Q: The target is the HI0074 family nucleotidyltransferase substrate binding protein from Treponema: MDNTQNIRWKQRFQNFEKAFLLLKEIVESKDDLSEYEAIVQEGIVQRFEYTFELAWKTLKDKMEFDGISFERISPKYVFKDAYKSKYIDDIDVWIEMTNSRNLMSHTYDSLKLPEILKNIKEEFYPEMLKIYNYFESEI

The starting nanobody, numbered sequentially rather than by an antibody scheme, is: QLQLVESGGGLVQAGGSLRLSCTASGSISNAGWFRQGPGKEREFVAVISTSGGSTYYVDSVKGRFTISRDNAKNTLYLQMNSLKSEDTAVYYCAAYVAVGDNRVYWGKGTRVTVSS

Predicted structure:
């Protein structure tokens, strides 16, 4: 379909941007995310999960738009190719996000929530900010 | 703006059960229950994910309270079993609207009194 208004990665980026800006607001408002009320702490984890899903799918769509073909479609395979093609520079953090997302989608308990929030604040959010800035520069 | 209305509070004997309901005026993401006992600060009781697949409880209610939701009815529930006098409190429904904003919305509360 030849319609420049229907560029797939740009459509998905609109949804990623909405989710990311709300994540940015709440993560940047406190130095220590454990200071939020428990319902907000759970909300941050769920917002991160949603934002992460949009991030890696937007990245996949952007790479396909740029001419990259994927042998397998999964977050880890996308990140391998993204690292090789220099879309991301810290593949270890993206792999850790994938592993943490899988833990978050299963049963989790009160002992793991502080660790997840710390990782979101210190490692995952900064890496998402980098990819957000990359996408924004390509619009 | 989102409105939350709790119901189901009342007087109950120790060992008894109550079911609280919270009806929202629109769709909500993660939601939970908080309570405030006489002379105490408000404390977290339970929270449930948007889908209902994940729950989390304060230790003092684990095994006795069950949070659940019916997203078709925009309704949140708290089943309280094996009630103790220390469960006496005003119970508040709270909701976080993850898609629309970062605010926490609160109901006005429903009173639960557990008599010995």
């Amino acid at each position: 379909m030849d319609n420049t208004q229907n560029i797939r990665w740009k459509q998905r980026f609109q949804n990623f941007e909405k989710a990311f800006l709300l994540l940015k607001e709440i993560v940047e408002s406190k130095d220590d995310l454990s200071e939020y009320e428990a319902i907000v702490q759970e909300g941050i984890v769920q917002r991160f999960e949603y934002t992460f899903e949009l991030a890696w799918k937007t990245l996949k769509d952007k790479m396909e738009f740029d001419g990259i073909s994927f042998e397998r479609i999964s977050p880890k395979y996308v990140f391998k190719d993204a690292y090789k093609s220099k879309y991301i520079d810290d593949i270890d953090v993206w792999i850790e996000m994938t592993n943490s997302r899988n833990l978050m989608s299963h049963t989790y308990d009160s002992l793991k929530l502080p660790e997840i929030l710390k990782n979101i604040k210190e490692e995952f959010y900064p890496e998402m900010l980098k990819i957000y800035n990359y996408f924004e520069s390509e619009i | 703006q989102l409105q939350l209305v709790e119901s189901g509070g009342g007087l109950v004997q120790a060992g008894g059960s109550l079911r609280l309901s919270c009806t929202a005026s629109g769709s909500i993401s993660n939601a939970g229950w908080f309570r405030q006992g006489p002379g105490k600060e408000r404390e977290f009781v339970a929270v449930i994910s948007t889908s209902g697949g994940s729950t989390y409880y304060v230790d003092s209610v684990k095994g006795r309270f069950t949070i659940s939701r019916d997203n078709a009815k925009n309704t949140l529930y708290l089943q309280m079993n094996s009630l103790k006098s220390e469960d006496t409190a005003v119970y508040y429904c709270a909701a976080y609207v993850a898609v629309g904003d970062n605010r926490v919305y609160w109901g006005k509360g429903t009173r639960v009194t557990v008599s010995s």

A: All structures and binding outcomes here are computed predictions, not measurements.

Q: Would the nanobody bind better or worse after Tyr56 to Arg and Ala95 to Glu?

A: Worse, by prediction. Both replacements add a charge, but neither this variant nor the start has a reliable placement on the target, so contacts cannot explain the decline.

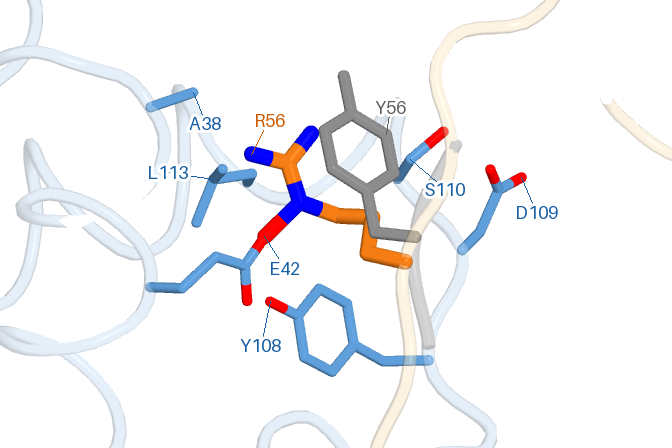
Binder Tyr56 to Arg, with the old side chain gray, the new one orange, and target residues including Glu42, Tyr108 and Asp109 blue. Throughout, dashed lines are the polar contacts of just the one model drawn; the discussion ignores those that don't recur across predictions.

Q: Is Ala98 to Glu with Asn102 to Asp a gain or a loss for binding?

A: A predicted loss against the start. The binder gains two acidic side chains, but where they would meet the target is uncertain.

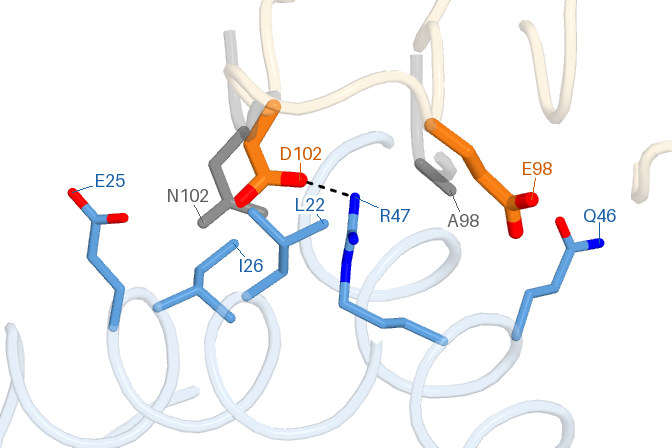
Binder Ala98 to Glu and Asn102 to Asp, with target Leu22, Glu25 and Arg47.

Q: Does Ala98 to Glu help or hurt when paired with Val104 to Ile?

A: Neither; binding is expected to be similar. Isoleucine only slightly enlarges a hydrophobic side chain, and the binder's position stays unresolved. The start remains the best design so far.

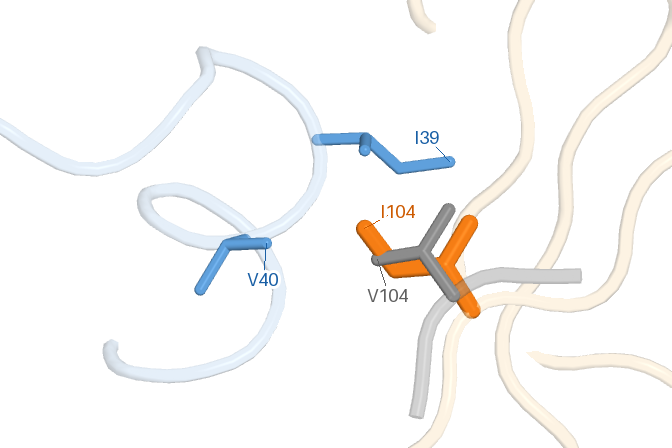
Binder Val104 to Ile, with target Ile39 and Val40.

Q: Does binding survive Val104 to Tyr intact?

A: No, it is predicted to weaken. A large aromatic ring replaces a compact side chain, though without a dependable model of the complex the cause is unclear.

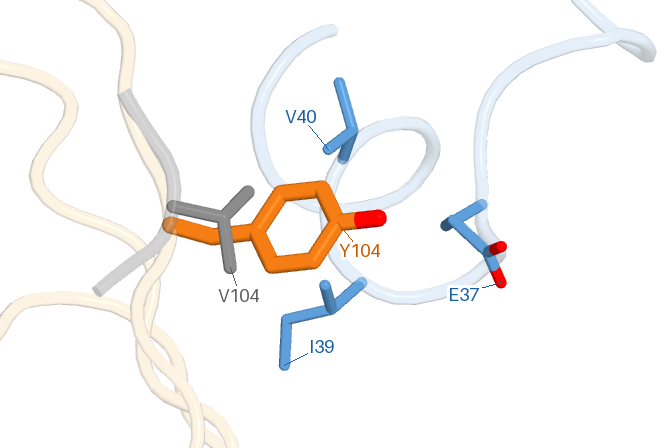
Binder Val104 to Tyr, with target Glu37, Ile39 and Val40.

Q: Would binding be better or worse after Gly32 to Arg and Tyr56 to Leu?

A: Worse than the start, as modelled. This step adds bulk and charge at one position and removes a ring at another, with no trustworthy contacts to show which matters.

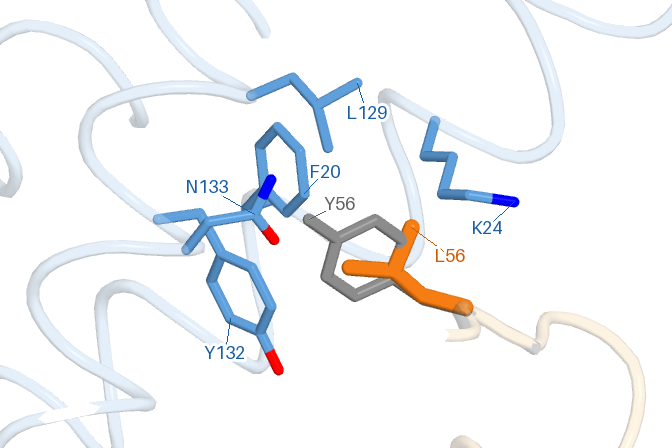
Binder Tyr56 to Leu, the old binder overlaid on the new pose, with target Phe20, Leu129 and Tyr132.

Q: Is the variant with Ser54 to Trp and Asp101 to Tyr a gain or a loss?

A: Seemingly a loss in predicted binding. Aromatic side chains can bury a broad surface, but these two give the binder no definite site, and neither is kept.

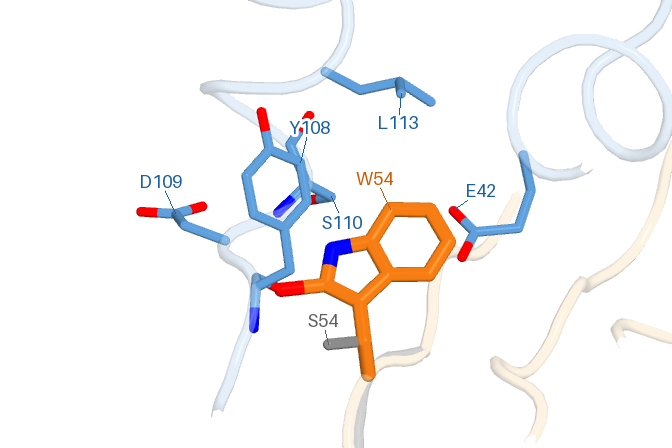
Binder Ser54 to Trp, the old binder overlaid on the new pose, with target Glu42, Tyr108 and Leu113.

Q: Does Asn102 to Ile help or hurt?

A: It hurts, according to the prediction. Isoleucine lacks asparagine's hydrogen-bonding amide, but the docking is too uncertain to identify a lost bond. The start is still the best design so far.

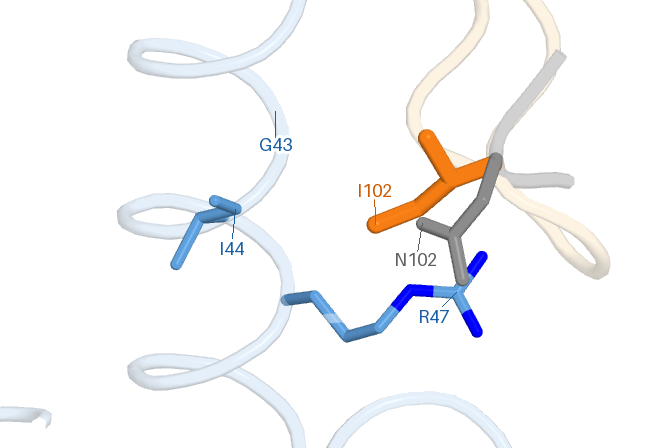
Binder Asn102 to Ile, the old binder overlaid on the new pose, with target Gly43, Ile44 and Arg47.

Q: Does binding survive Ser54 to Arg and Tyr56 to Lys intact?

A: Yes, and it is predicted to improve greatly. The previously unsettled binder now takes a credible position. Its Arg54 forms salt bridges with target Glu42 and Glu49, hydrogen-bonds to the backbone of Met104, and rests against Met104 and Tyr108. Binder Lys56 only grazes target Tyr108.

Arginine's long, positively charged side chain suits the two glutamates and probably contributes more, although this step does not separate the replacements. Both are carried forward.

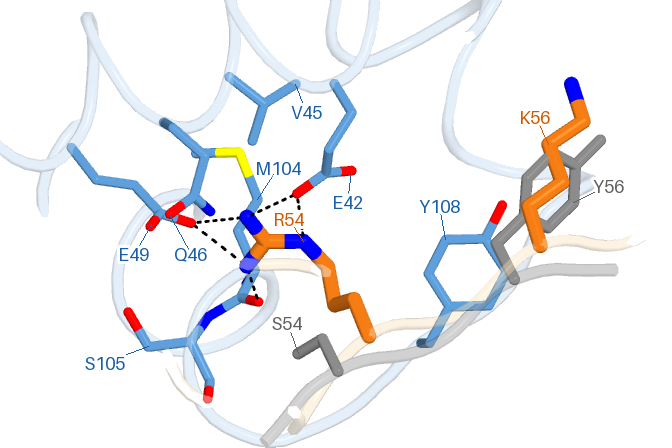
Binder Ser54 to Arg and Tyr56 to Lys, with target Glu42, Glu49, Met104 and Tyr108.

Q: Would that design bind better or worse after Ser49 to His and Asp101 to Tyr?

A: Far worse, the prediction suggests. Beforehand, binder Ser49 brushes target Glu42 and Gln46, and binder Asp101 makes a backbone hydrogen bond to target Arg47. Afterward, no reliable arrangement remains. Histidine may crowd a space that fits serine, but the tyrosine could also be responsible. Both are dropped.

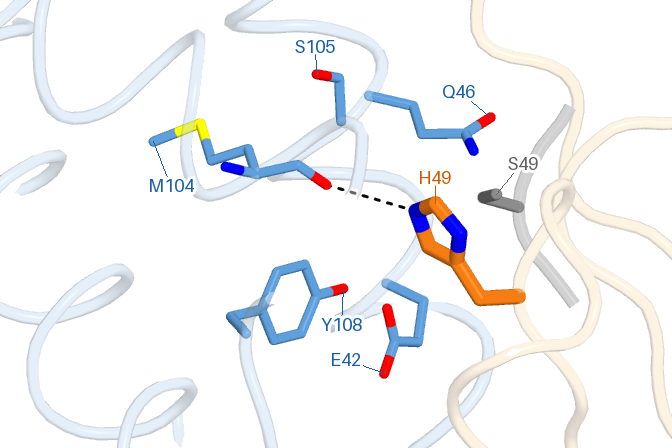
Binder Ser49 to His, with target Glu42, Gln46 and Tyr108.

Q: Is Arg54 to Ser with Tyr96 to Gln a gain or a loss?

A: A large computed loss, so neither is kept. In the best design so far, Arg54 bridges the target's glutamates while binder Tyr96 lies against target Ile39, Val40 and Gly43. The variant has no convincing placement. Serine cannot make salt bridges, and polar glutamine is a less natural partner for a hydrophobic patch, so either may contribute.

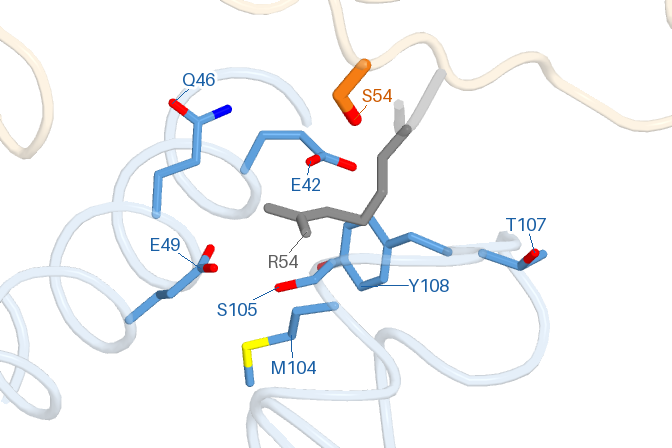
Binder Arg54 to Ser, with target Glu42, Glu49, Met104 and Tyr108.

Q: Does Tyr96 to Leu help or hurt?

A: It helps predicted binding. Where the binder's tyrosine reaches target Ile39, Val40 and Gly43, leucine meets only Ile39, so the contacts alone do not explain the gain. A smaller, wholly nonpolar side chain may fit this spot more comfortably. Leu96 joins the best design so far.

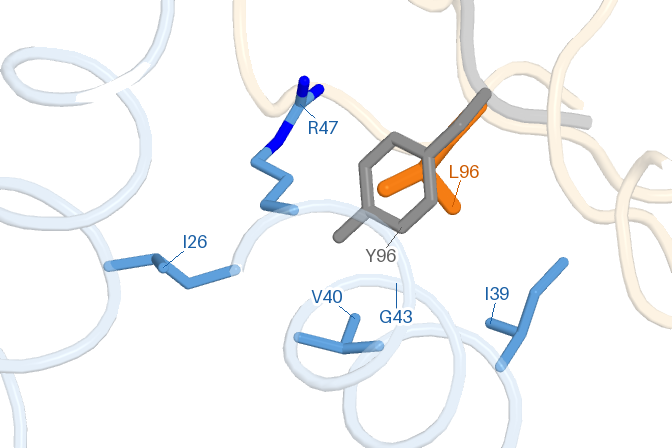
Binder Tyr96 to Leu, with target Ile39, Val40 and Gly43.

Q: Does binding survive Asn102 to Asp intact?

A: No, it weakens sharply in the prediction. Binder Asn102 hydrogen-bonds to target Glu25, Arg47 and the backbone of Leu22, and nestles against Leu22 and Ile26. With aspartate, the whole complex becomes uncertain.

The shapes are similar, but aspartate's side chain cannot donate a hydrogen bond and may repel Glu25. A need for that donor would also fit the earlier declines involving aspartate and isoleucine here. Asn102 stays.

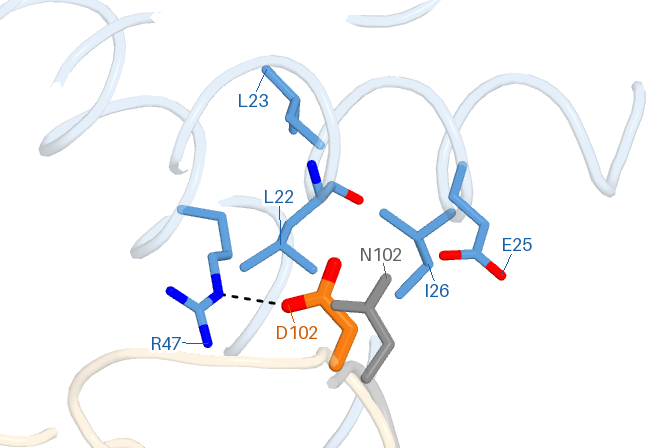
Binder Asn102 to Asp, with target Leu22, Glu25, Ile26 and Arg47.

Q: Would the nanobody bind better or worse after Asn30 to Thr and Lys56 to Tyr?

A: Better, as modelled. Binder Asn30 hydrogen-bonds to the backbone of target Ile39 and touches Glu42 and Gln46. Threonine gives up that bond and sits against Ile39, Glu42 and Gly43.

Binder Lys56, which by now contacts target Ser110, reverts to a tyrosine that hydrogen-bonds to Glu42 and packs with Glu42, Tyr108, Ser110 and Leu113. Binder Val47 also gains contact with target Ala38. Broader packing plausibly explains the improvement, and both replacements are carried forward.

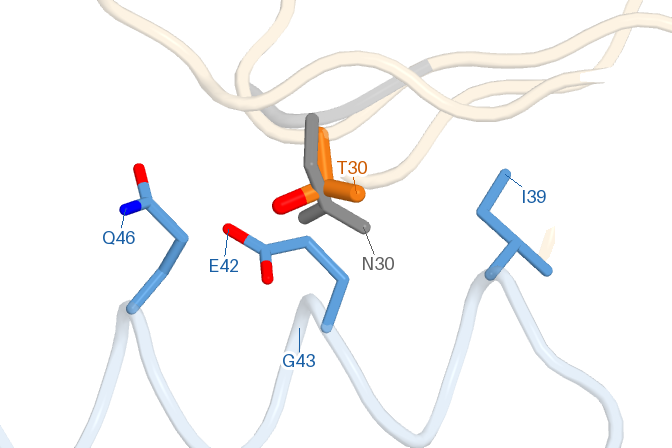
Binder Asn30 to Thr, with target Ile39, Glu42, Gly43 and Gln46.

Q: Is Ser49 to Tyr with Val97 to Asp a gain or a loss?

A: A heavy loss is expected, and the best design so far stands. Binder Ser49 lightly touches target Glu42 and Gln46, and binder Val97 makes a backbone hydrogen bond to target Arg47, whereas the variant cannot be placed with confidence. Tyrosine may be too bulky, as suspected for histidine, or aspartate may disturb the loop that meets Arg47.

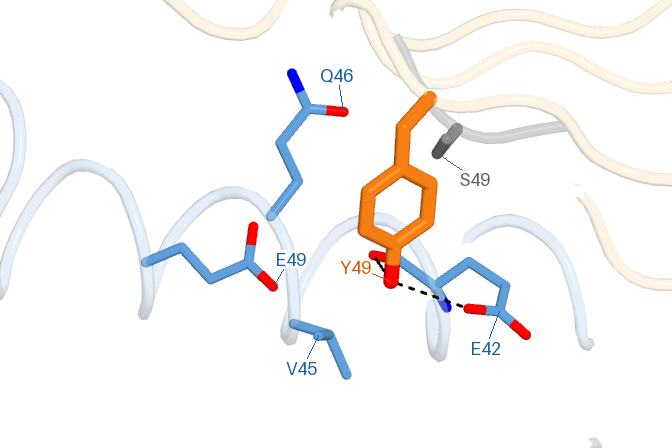
Binder Ser49 to Tyr, with target Glu42, Val45, Gln46 and Glu49.

Q: Does Thr30 to Asn with Leu96 to Ile help or hurt?

A: It hurts predicted binding, so neither is kept. Binder Asn30 regains its bond to the backbone of target Ile39 but packs only against Glu42, and binder Thr50 loses its backbone hydrogen bond to target Gln46. Ile96 meets target Ile39 just as leucine does. The contacts hint at position 30, though isoleucine's different branching could matter too.

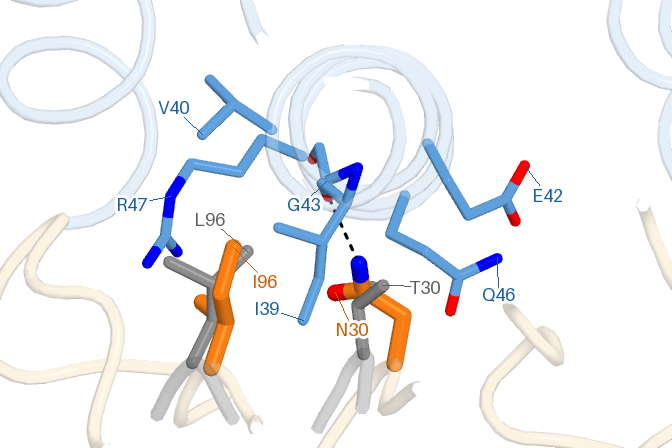
Binder Thr30 to Asn and Leu96 to Ile, with target Ile39, Glu42, Gly43 and Gln46.

Q: Which design is best overall?

A: The one differing from the start by Asn30 to Thr, Ser54 to Arg and Tyr96 to Leu. It is predicted to bind far better than the start, with moderate confidence in its interface. Its sequence is: QLQLVESGGGLVQAGGSLRLSCTASGSISTAGWFRQGPGKEREFVAVISTSGGRTYYVDSVKGRFTISRDNAKNTLYLQMNSLKSEDTAVYYCAALVAVGDNRVYWGKGTRVTVSS

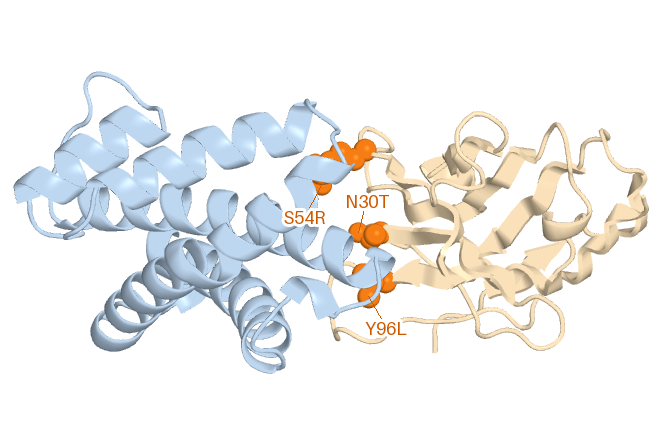
The whole final complex, with the target pale blue, the binder pale orange, and side chains that differ from the start as orange spheres.

Q: What does this target want from a binder?

A: The predictions favor a positive charge with close packing nearby: arginine at binder position 54 for target Glu42 and Glu49, and tyrosine at 56, offering a hydroxyl to Glu42 and a ring to Tyr108 and Leu113. Around target Ile39, they favor compact Thr30 and nonpolar Leu96, supported by binder Phe34, Val47 and Val104, with Phe44 against target Ala38. Among the gains, only Leu96 is tested on its own.

Hydrogen bonds complete the modelled interface. Binder Thr50 engages target Gln46, while binder Val97, Ala98 and Asp101 make backbone bonds to target Arg47. Position 102 is best left as asparagine, a neutral amide serving target Leu22, Glu25 and Arg47.

The clearest thing to avoid is aspartate at 102. Isoleucine there and tyrosine at 104 also fare worse, though in uncertain complexes. Paired replacements argue more tentatively against a bulky side chain at 49, glutamine at 96, aspartate at 97, tyrosine at 101, or giving up Arg54.